# Binder variants against a HicB family antitoxin from Rossellomorea marisflavi

Target sequence (possibly one domain of the protein): MSSVIYKYYAVIEEEQEEDGSSAFIVSFPDLDNVFTDGDTLEEAVKHAWEVLVSMLWICEEDGTPFSPPSPVSTLKDRLKEGDSLVLIEVDTDKDGLE

Starting antibody, heavy-chain and light-chain variable domains: VH: QVQLQQSGAELVRAGSSVKMSCKASGYTRTRSYNNWVKQRPGQGLEWIGYIYPEDGDTSYNEKFKGKTTLTVDRSSSTAYMQLRSLTSEDAAVYFCARDGSRHYIFGSITLDSWGQGTTLTVSS VL: DIQMTQTTSSLSASLGDRVTISCRASQDKLPLVNWYQQKPDGTVKLLIYYAISLESGVPSRFSGSGSGTDYSLTISNLEHEDIATYFCQQGRNLPPTFGGGTKLEIK

This is the structural model for those sequences.
């Protein structure tokens, strides 16, 4: 497979858990049914990268189509107050998608 | 760590119903599905279905749709499975299990926490 | 439904051995194979998810591999606590389905 760089925005929302701790919930506006979370914002960003790598690997291995990334301008109007918008980049050659 | 505590063993007559419980405790992600799995003695595992505690949404294995009802009581963090019209084929160990994996892709099912199992014996 | 086949139902090995348990899916779409351990007392835990990823708290001597229809669980440096039955499970499509299990014994 030729080297491709994928860039998707993740939306990260902070939520309070039942025990009073925080969770940072990750979703991708362009990728339905791809989620993760973290106990801190930094961990959530790392997990966002991990889940995106995994999704890309699965789709490339079995030929499942997936939506292309949207321009950031189309995403900003859809954010809720307090959401973080983070650009996640995956290089298929360097990030384990041989 | 999430713990799933299941109700105790049941001995029930053929033709009647039974309702068993699964209480969740500990840290729980907001996205968490309660699943049920059947294991007959010396046999493999069969997925029965899941319930999503937040809205009560369910999905059933077609094999179990007429046999099983899944419910949840959010106030006590307890999920329930009712089996009806019991026969000898229903005698098994029943596990509850959580799908609460950190990474979620394509609606995948990964059972990352399991209860201890509830043994059901059916008498004639 | 996707069928998951573990052709080896029982396996005997010695302490310190490397053992491999095989699992085959009935179709070649990536089945998101998970591996579970059921101890003799009946307790079940997740070992490997998505074919290769190690669940938190699981010893690194467990590893998963595979692609297409063929998947494996490998246990290196076998220990007495590894006496168990091992199940593969596809998690891609409802209903999720399990292999028949491979019972590991220490001789």
């Amino acid at each position: 497979m030729s080297s491709v760089i994928y860039k998707y925005y993740a939306v990260i929302e902070e939520e309070q858990e039942e025990d009073g701790s925080s969770a940072f919930i990750v979703s991708f506006p362009d990728l339905d049914n791809v989620f993760t979370d973290g106990d801190t914002l930094e961990e959530a960003v790392k997990h966002a990268w991990e889940v995106l790598v995994s999704m890309l690997w699965i789709c490339e291995e079995d030929g499942t189509p997936f939506s292309p990334p949207s321009p950031v301008s189309t995403l900003k109007d859809r954010l809720k107050e307090g959401d973080s918008l983070v650009l996640i980049e995956v290089d298929t050659d360097k990030d384990g998608l041989e | 760590q999430v713990q799933l505590q299941q109700s105790g063993a049941e001995l029930v007559r053929a033709g009647s119903s039974v309702k068993m419980s699964c209480k969740a405790s500990g840290y729980t992600r907001t996205r968490s599905y309660n699943n049920w799995v059947k294991q007959r003695p010396g046999q493999g595992l069969e997925w029965i279905g899941y319930i999503y505690p937040e809205d009560g949404d369910t999905s059933y294995n077609e094999k179990f749709k007429g046999k099983t009802t899944l419910t949840v009581d959010r106030s006590s963090s307890t999920a329930y499975m009712q089996l009806r019209s019991l026969t000898s084929e229903d005698a098994a160990v029943y596990f509850c299990a959580r799908d609460g994996s950190r990474h979620y892709i394509f609606g995948s099912i990964t059972l990352d926490s399991w209860g201890q199992g509830t043994t059901l014996t059916v008498s004639s | 439904d996707i069928q998951m086949t573990q052709t080896t139902s029982s396996l005997s090995a010695s302490l310190g051995d490397r053992v491999t348990i095989s699992c085959r899916a009935s179709q070649d779409k990536l089945p998101l194979v998970n591996w579970y351990q059921q101890k003799p007392d009946g307790t079940v835990k997740l070992l490997i998810y998505y074919a290769i990823s190690l669940e938190s708290g699981v010893p690194s001597r467990f590893s998963g591999s595979g692609s297409g229809t063929d998947y494996s669980l490998t246990i290196s440096n076998l220990e007495h606590e590894d006496i168990a039955t091992y199940f593969c499970q596809q998690g891609r499509n409802l209903p999720p389905t399990f292999g028949g299990g491979t019972k590991l014994e220490i001789k």

The target is the HicB family antitoxin of a type II toxin-antitoxin system; such antitoxins neutralise a partner toxin. Every structure and every effect on binding described here is computed by a model, and none has been measured. Residues are numbered sequentially along each chain, not by an antibody scheme.

The modelled site joins the edge of a β-sheet to a helix, and acidic side chains are scattered across both. In the starting design, heavy-chain CDR-H1 sits over the strands, where Arg29 forms salt bridges with target Asp37 and Asp39. CDR-H3 runs from the strand at target Phe35 to Asp37 onto the helix, where Ile105 and Phe106 meet target Met55 and Ile58. The light chain covers the far end of the helix, around target Trp57, Ile58 and Asp62. Each variant below is compared with the baseline, the best design so far, which at first is the starting design.

## 1. Heavy-chain R29G with light-chain R92W

This variant combines a CDR-H1 substitution, R29G, with a CDR-L3 substitution, R92W. The modelled interface deteriorates, and the baseline stands. Heavy-chain Arg29 had salt bridges to target Asp37 and Asp39; light-chain Arg92 had one to Asp62 and a hydrogen bond to Thr64. The model no longer places the variant reliably, so its new contacts cannot be read. Losing two positive charges beside acidic residues probably hurts, though the two effects cannot be separated.

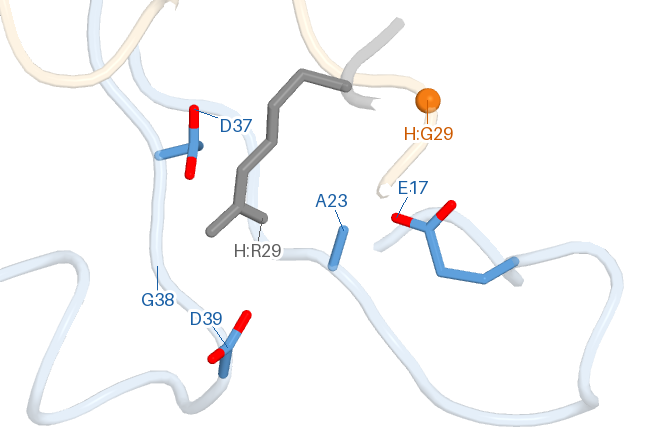
Heavy-chain R29G near target Glu17, Ala23, Asp37, Gly38 and Asp39, with the old side chain in gray, the new one in orange and the target's residues in blue. In every panel, a dashed line is a polar contact in that particular model; the description keeps to bonds found in a majority of the models.

## 2. Heavy-chain R29N with heavy-chain R31T

Both substitutions, R29N and R31T, fall in CDR-H1. The variant is expected to be a weaker binder, so the baseline is kept. Arg29 supplied the salt bridges to target Asp37 and Asp39, whereas Arg31 made only slight contact with target Phe35. The variant's placement is too uncertain to show replacements. Asparagine is polar but uncharged, which may explain part of the loss; the share due to R31T is unknown.

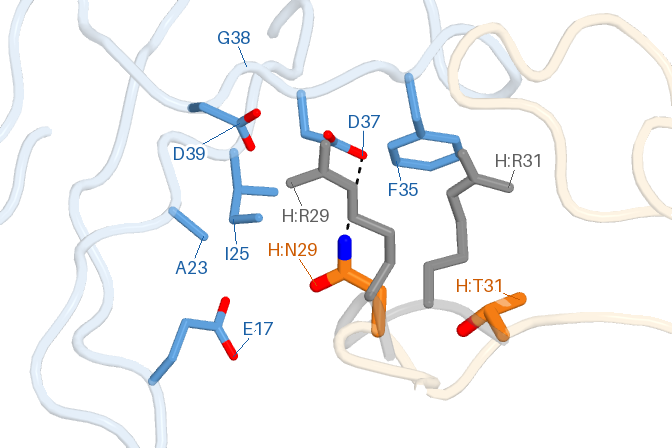
Heavy-chain R29N and R31T near target Glu17, Ala23, Ile25, Phe35, Asp37, Gly38 and Asp39.

## 3. Heavy-chain R102T

Here R102T, in CDR-H3, is tested alone. The modelled interaction gets weaker, and the baseline does not change. The side chain of Arg102 formed a salt bridge with target Asp37, a hydrogen bond to that residue's backbone, and a contact with target His47; its own backbone was hydrogen-bonded to target Thr36. No trustworthy arrangement emerges for the variant. Threonine is shorter and uncharged, so it likely cannot stand in for arginine here.

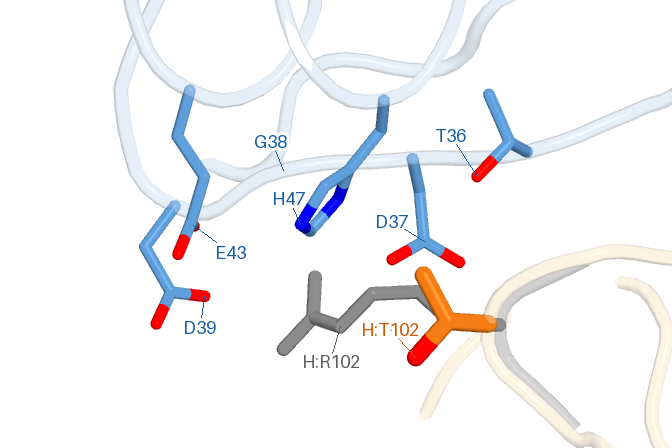
Heavy-chain R102T near target Thr36, Asp37, Gly38, Asp39, Glu43 and His47.

## 4. Heavy-chain Y27L with heavy-chain R31S

Two more CDR-H1 substitutions, Y27L and R31S, are made together. The modelled interface is worse than the baseline's, and neither is carried forward. Tyr27 rested against target Glu17, and Arg31 only grazed target Phe35. The variant's own contacts are not resolved with confidence. One possible factor is the loss of a positive charge at 31 near an acidic surface, but the pair does not show which change matters.

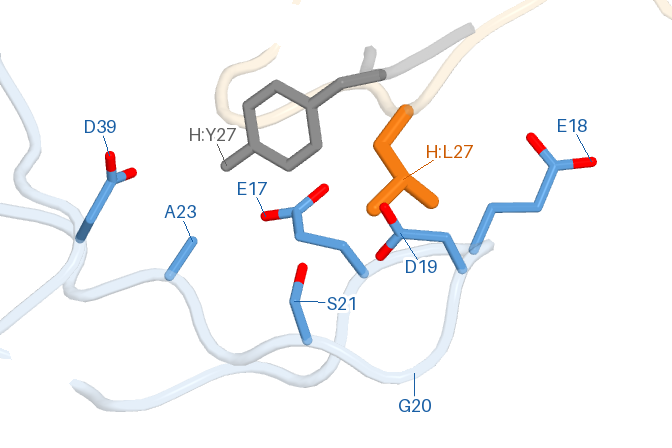
Heavy-chain Y27L, with the variant laid onto the earlier design's pose, near target Glu17, Glu18, Asp19, Gly20, Ser21, Ala23 and Asp39.

## 5. Heavy-chain R31Y with light-chain K29V

R31Y changes CDR-H1 and K29V changes CDR-L1. Predicted binding weakens, leaving the baseline in place. Arg31 had only its slight contact with target Phe35, while light-chain Lys29 lay against target Asp62. The model gives no dependable view of the new side chains. Both substitutions remove a positive charge, a plausible handicap against this acidic target, but neither is isolated.

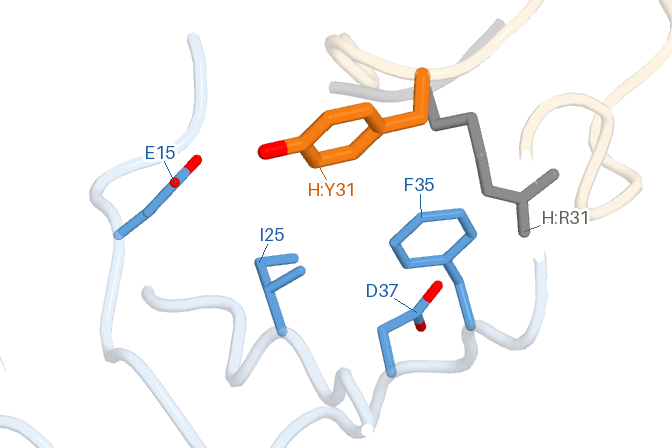
Heavy-chain R31Y, with the variant laid onto the earlier design's pose, near target Glu15, Ile25, Phe35 and Asp37.

## 6. Heavy-chain R102Q with heavy-chain H103K

R102Q and H103K are neighbours in CDR-H3. Together they make a weaker predicted binder, and the baseline remains. Arg102 held target Asp37 by charge; His103 was hydrogen-bonded to target Thr36 and Glu50 and also touched His47 and Val51. Those contacts cannot be traced in the variant, whose placement is unreliable. Glutamine can form hydrogen bonds but carries no charge, which may be why it fails to replace arginine; the effect of H103K stays unclear.

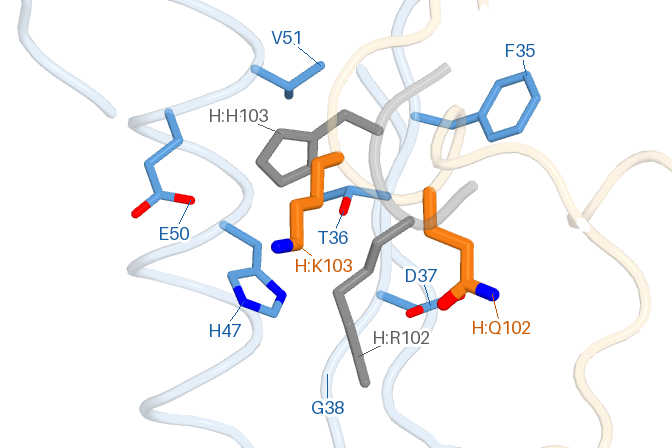
Heavy-chain R102Q and H103K near target Phe35, Thr36, Asp37, Gly38, His47, Glu50 and Val51.

## 7. Heavy-chain S101L with light-chain I52R

S101L lies in CDR-H3 and I52R in CDR-L2; neither original residue has a steady target contact. The modelled interface improves greatly, and both substitutions enter the new baseline. Leu101 now packs against target Ile25, Phe35, Thr36 and Asp37. Light-chain Arg52 lies on target Trp57, and its side chain is hydrogen-bonded to the backbone of Gly96.

The antibody also shifts on the target. Heavy-chain Arg102 exchanges its side-chain bonds with Asp37 for a salt bridge with Glu50 and a hydrogen bond to His47, light-chain Tyr50 gains target Ser54, and heavy-chain His103 loses its hydrogen bond to Thr36. The added greasy contact of leucine probably contributes, but the pair shares the credit.

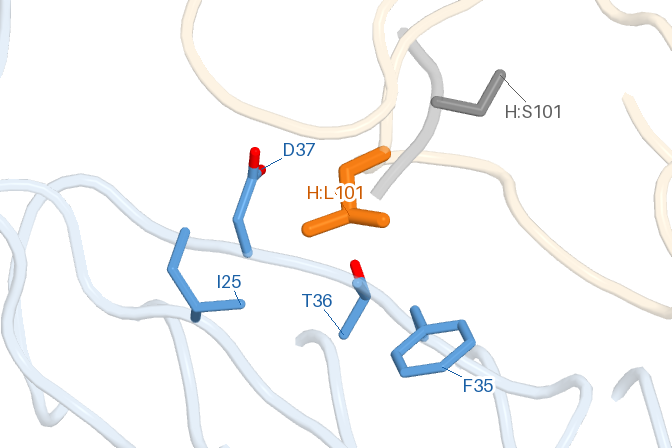
Heavy-chain S101L, with the old binder laid onto the new pose, near target Ile25, Phe35, Thr36 and Asp37.

## 8. Heavy-chain Y27V with heavy-chain L101I

This variant places Y27V in CDR-H1 and L101I in CDR-H3. It is expected to be a much weaker binder, so the baseline keeps Tyr27 and Leu101. Val27 still touches target Glu17, but Ile101 has only faint contact with the four residues that Leu101 covered. Arg102 also loses its bonds to target His47 and Glu50, and Ile105 its contact with Ile58. Isoleucine is as greasy as leucine but branches differently, so shape may be what counts at 101; Y27V could also contribute.

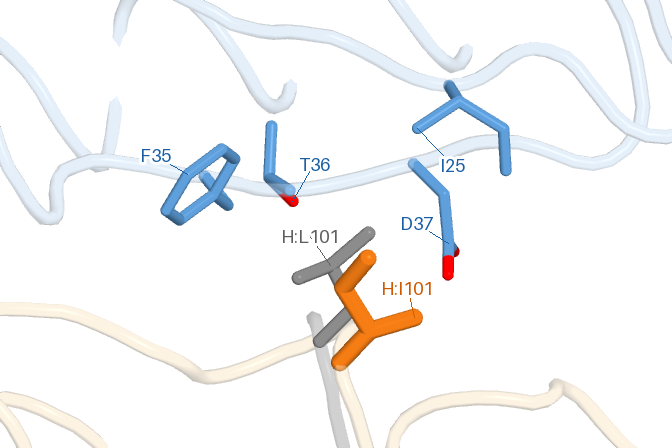
Heavy-chain L101I near target Ile25, Phe35, Thr36 and Asp37.

## 9. Heavy-chain R29W with heavy-chain Y104F

R29W is in CDR-H1 and Y104F in CDR-H3. The modelled interaction becomes far weaker, and the baseline is retained. Arg29 lay against target Glu17, while Trp29 finds no steady partner. Phe104 keeps all of Tyr104's listed contacts: packing on target Asn33 and Phe35, and a backbone-to-backbone hydrogen bond with Phe35. Thr28 gains a hydrogen bond to Glu17, and Phe106 loses contact with Asn33. The missing charge at 29 is a likely factor, but an effect of Y104F cannot be excluded.

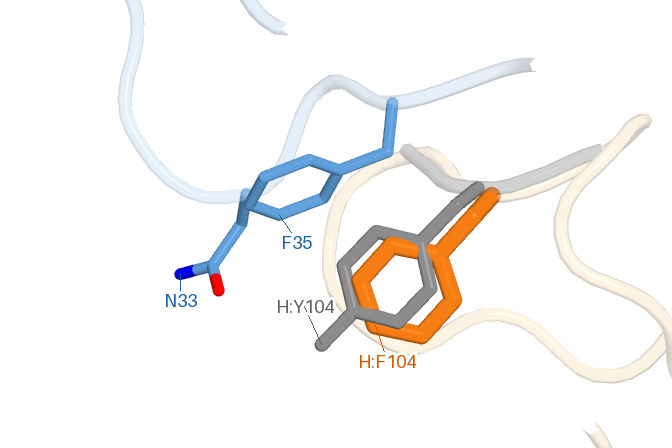
Heavy-chain Y104F near target Asn33 and Phe35.

## 10. Light-chain R52S

Only CDR-L2 changes here, through R52S. The modelled interface deteriorates sharply, and Arg52 stays in the baseline. That arginine covered target Trp57 and was hydrogen-bonded through its side chain to the backbone of Gly96. With serine, the model loses confidence in how the chains fit together. Serine is probably too short to make both contacts.

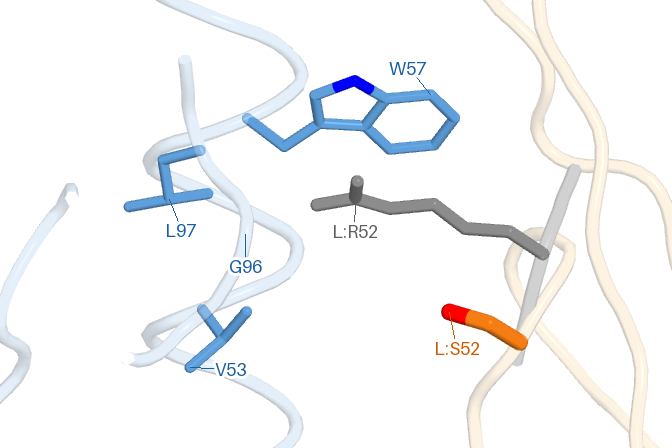
Light-chain R52S near target Val53, Trp57, Gly96 and Leu97.

## 11. Heavy-chain R29F with light-chain R52S

R29F in CDR-H1 is combined with R52S in CDR-L2. Predicted binding is again much weaker than the baseline's, which is unchanged. The pair gives up Arg29's contact with target Glu17 and Arg52's contacts with Trp57 and Gly96, and no reliable placement follows. Since R52S alone has a similarly large cost, this result says little about R29F, although phenylalanine does remove another positive charge.

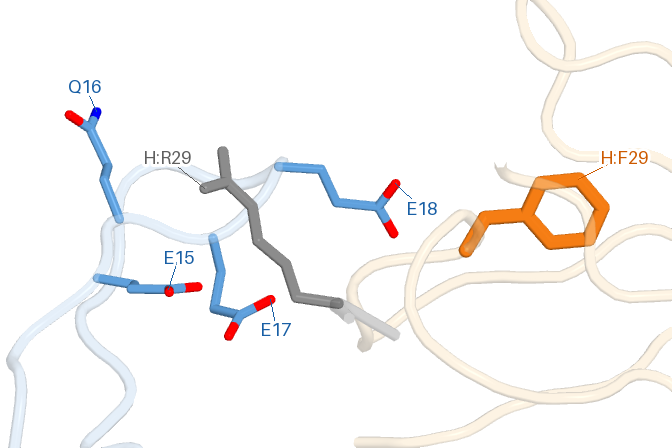
Heavy-chain R29F, with the variant laid onto the earlier design's pose, near target Glu15, Gln16, Glu17 and Glu18.

## 12. Heavy-chain Y104K

A single CDR-H3 substitution, Y104K, is tested. The modelled interface improves, and Lys104 joins the baseline. Lysine keeps the backbone-to-backbone hydrogen bond with target Phe35 and the packing there, but gives up Asn33. Elsewhere, heavy-chain Arg31 reaches target Ile25 and light-chain Leu30 reaches Asp62, while light-chain Lys29 and Arg92 lose their contacts with Asp62. These direct contacts do not account for the gain; lysine's positive charge may suit the acidic target in general.

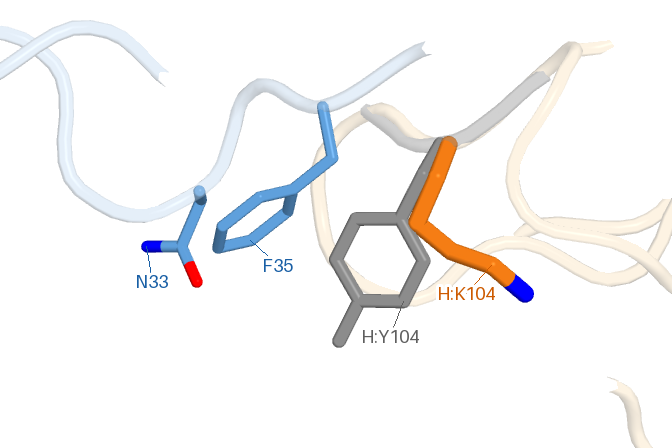
Heavy-chain Y104K near target Asn33 and Phe35.

## 13. Heavy-chain F106W with light-chain L32M

F106W in CDR-H3 is joined by L32M in CDR-L1. The variant is a stronger predicted binder, and both substitutions are carried forward. Trp106 keeps the backbone-to-backbone hydrogen bond with target Asn33 and the packing on Asn33 and Cys59, then adds Met55, Ile58 and Thr64. Met32 stays on target Ile58, as Leu32 did, and light-chain Arg92 regains its salt bridge with Asp62. Tryptophan's larger aromatic surface plausibly helps, though L32M may share the credit.

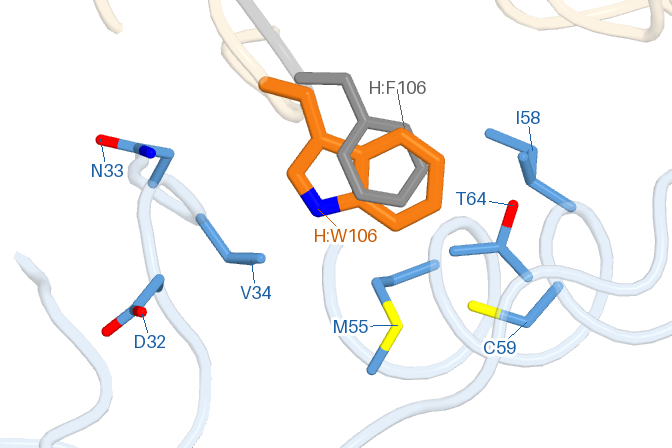
Heavy-chain F106W near target Asp32, Asn33, Val34, Met55, Ile58, Cys59 and Thr64.

## 14. Heavy-chain R102P with light-chain Y50D

R102P alters CDR-H3 and Y50D alters CDR-L2. The modelled interaction weakens drastically, so the baseline holds. Arg102 linked target Glu50 by a salt bridge and His47 by a hydrogen bond, with its backbone bonded to Thr36; light-chain Tyr50 lay on Ser54 and Ile58. The variant has no dependable placement. Proline cannot supply arginine's charge, a probable cause, while the added negative charge of Asp50 may also be unwelcome.

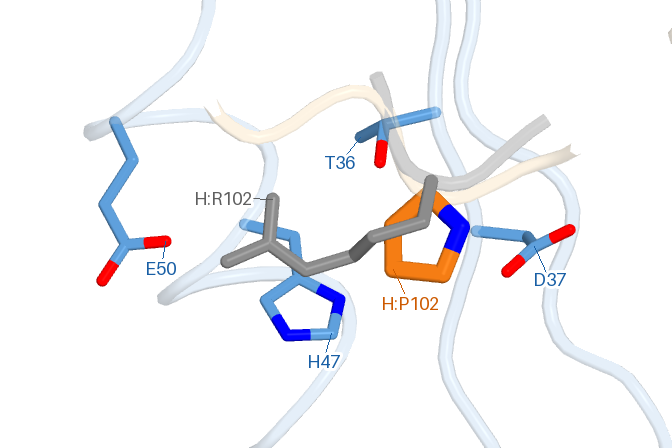
Heavy-chain R102P near target Thr36, Asp37, His47 and Glu50.

## 15. Light-chain P31F

P31F, in CDR-L1, is made alone. The modelled interface is essentially unchanged, and the baseline keeps proline. Phe31 holds the contacts Pro31 had with target Trp57, Ile58 and Glu61 and adds Asp62, while heavy-chain Trp106 loses Thr64. The small gain and small loss may offset each other.

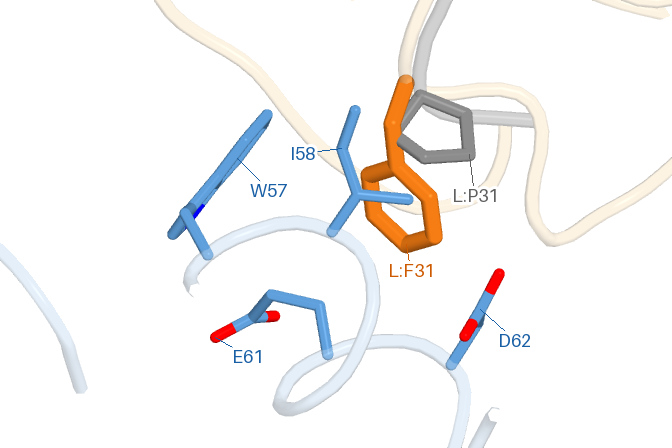
Light-chain P31F near target Trp57, Ile58, Glu61 and Asp62.

## 16. Heavy-chain W106G with light-chain P31I

W106G in CDR-H3 accompanies P31I in CDR-L1. Predicted binding falls steeply, and the baseline is not replaced. Gly106 retains only the backbone-to-backbone hydrogen bond with target Asn33; the packing on Asn33, Met55, Ile58, Cys59 and Thr64 is gone. Ile31 touches the same three target residues as Pro31. The missing aromatic side chain is therefore the likelier cause, though P31I is not tested alone.

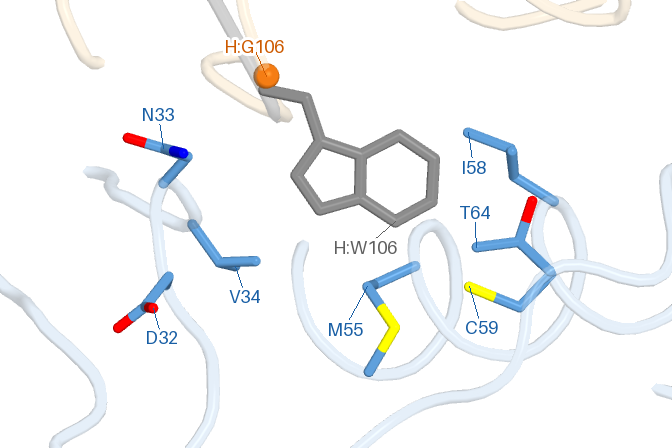
Heavy-chain W106G near target Asp32, Asn33, Val34, Met55, Ile58, Cys59 and Thr64.

## 17. Heavy-chain Y27F with heavy-chain T30S

Both substitutions, Y27F and T30S, are in CDR-H1. The variant is expected to bind about as well as the baseline, which stays as it is. Tyr27 packed on target Ser21 and Asp39 and was hydrogen-bonded to Asp39 and the backbone of Ser22; Phe27, lacking the hydroxyl, keeps only Ser21. Ser30 preserves the backbone hydrogen bond to target Glu17 and adds one from its side chain, which may compensate.

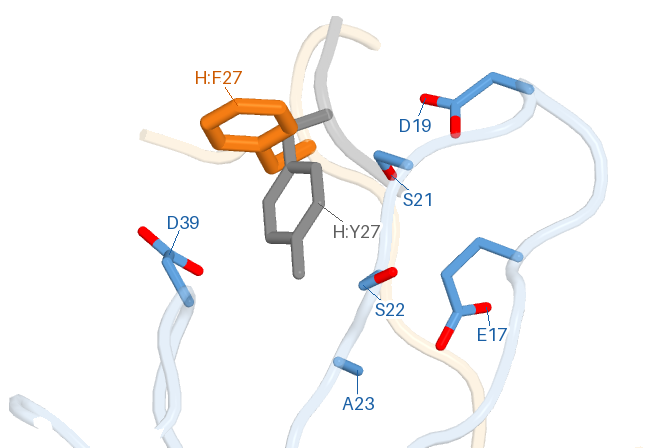
Heavy-chain Y27F near target Glu17, Asp19, Ser21, Ser22, Ala23 and Asp39.

## 18. Heavy-chain K104I with light-chain P31W

K104I in CDR-H3 is paired with P31W in CDR-L1. The modelled interface becomes far worse, and the baseline is kept. Ile104 retains both the packing and the backbone-to-backbone hydrogen bond with target Phe35. Trp31 keeps proline's contacts and adds packing and a hydrogen bond to Asp62, while heavy-chain Trp106 loses Thr64. The contacts do not explain so large a drop; the lost charge at 104 may matter, but P31W is not excluded.

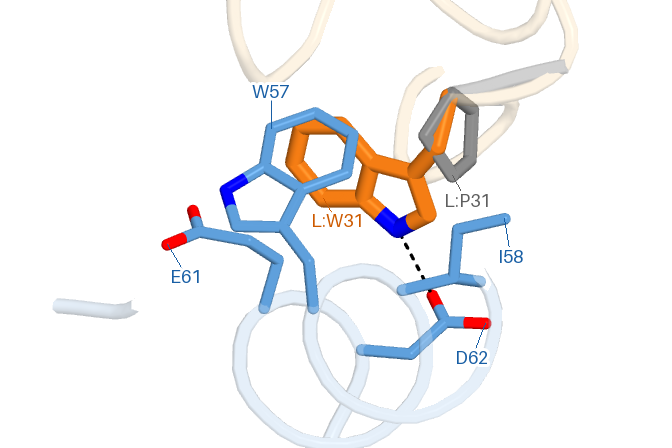
Light-chain P31W near target Trp57, Ile58, Glu61 and Asp62.

## The best design

The best design is the baseline set by the F106W and L32M variant. It carries heavy-chain S101L, Y104K and F106W with light-chain L32M and I52R, and is predicted to bind far more strongly than the starting design.

Final antibody, heavy-chain and light-chain variable domains: VH: QVQLQQSGAELVRAGSSVKMSCKASGYTRTRSYNNWVKQRPGQGLEWIGYIYPEDGDTSYNEKFKGKTTLTVDRSSSTAYMQLRSLTSEDAAVYFCARDGLRHKIWGSITLDSWGQGTTLTVSS VL: DIQMTQTTSSLSASLGDRVTISCRASQDKLPMVNWYQQKPDGTVKLLIYYARSLESGVPSRFSGSGSGTDYSLTISNLEHEDIATYFCQQGRNLPPTFGGGTKLEIK

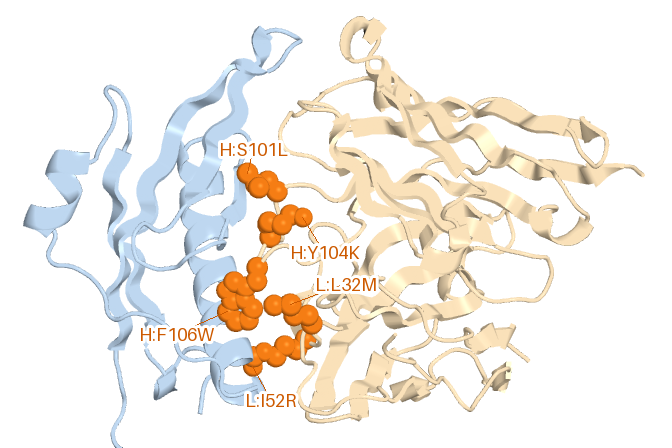
The whole final complex, with the target in pale blue, the binder in pale orange and the side chains that differ from the start as orange spheres.

## What this target wants from a binder

The predictions favor positive charge facing the target's acidic residues. Heavy-chain position 102 gives the clearest case: arginine pairs with target Asp37 or, after the shift, Glu50, and threonine alone weakens the model. Glutamine and proline also do worse, each with a second change. Arginine is likewise favored at heavy-chain 29, near target Asp37 and Asp39, and at 31, but every replacement there was paired, so the evidence is softer. Lysine at heavy-chain 104 beats tyrosine on its own, for reasons the contacts leave open.

Light-chain 52 wants a long side chain that can cover target Trp57 and reach Gly96; arginine does this, and serine alone is costly. Heavy-chain 101 appears to want leucine against target Ile25 and Phe35, and heavy-chain 106 a large aromatic against the helix at Met55, Ile58 and Cys59. Both lessons rest on paired changes.

Some positions look tolerant. Light-chain 31 accepts phenylalanine in place of proline with little change, and heavy-chain 27 accepts phenylalanine, at least alongside T30S. What the predictions advise against is removing positive charge near the acidic residues, shortening light-chain Arg52, or stripping the bulk from heavy-chain 106. Added contacts alone are a poor guide, since a variant can gain them and still be predicted to bind far more weakly.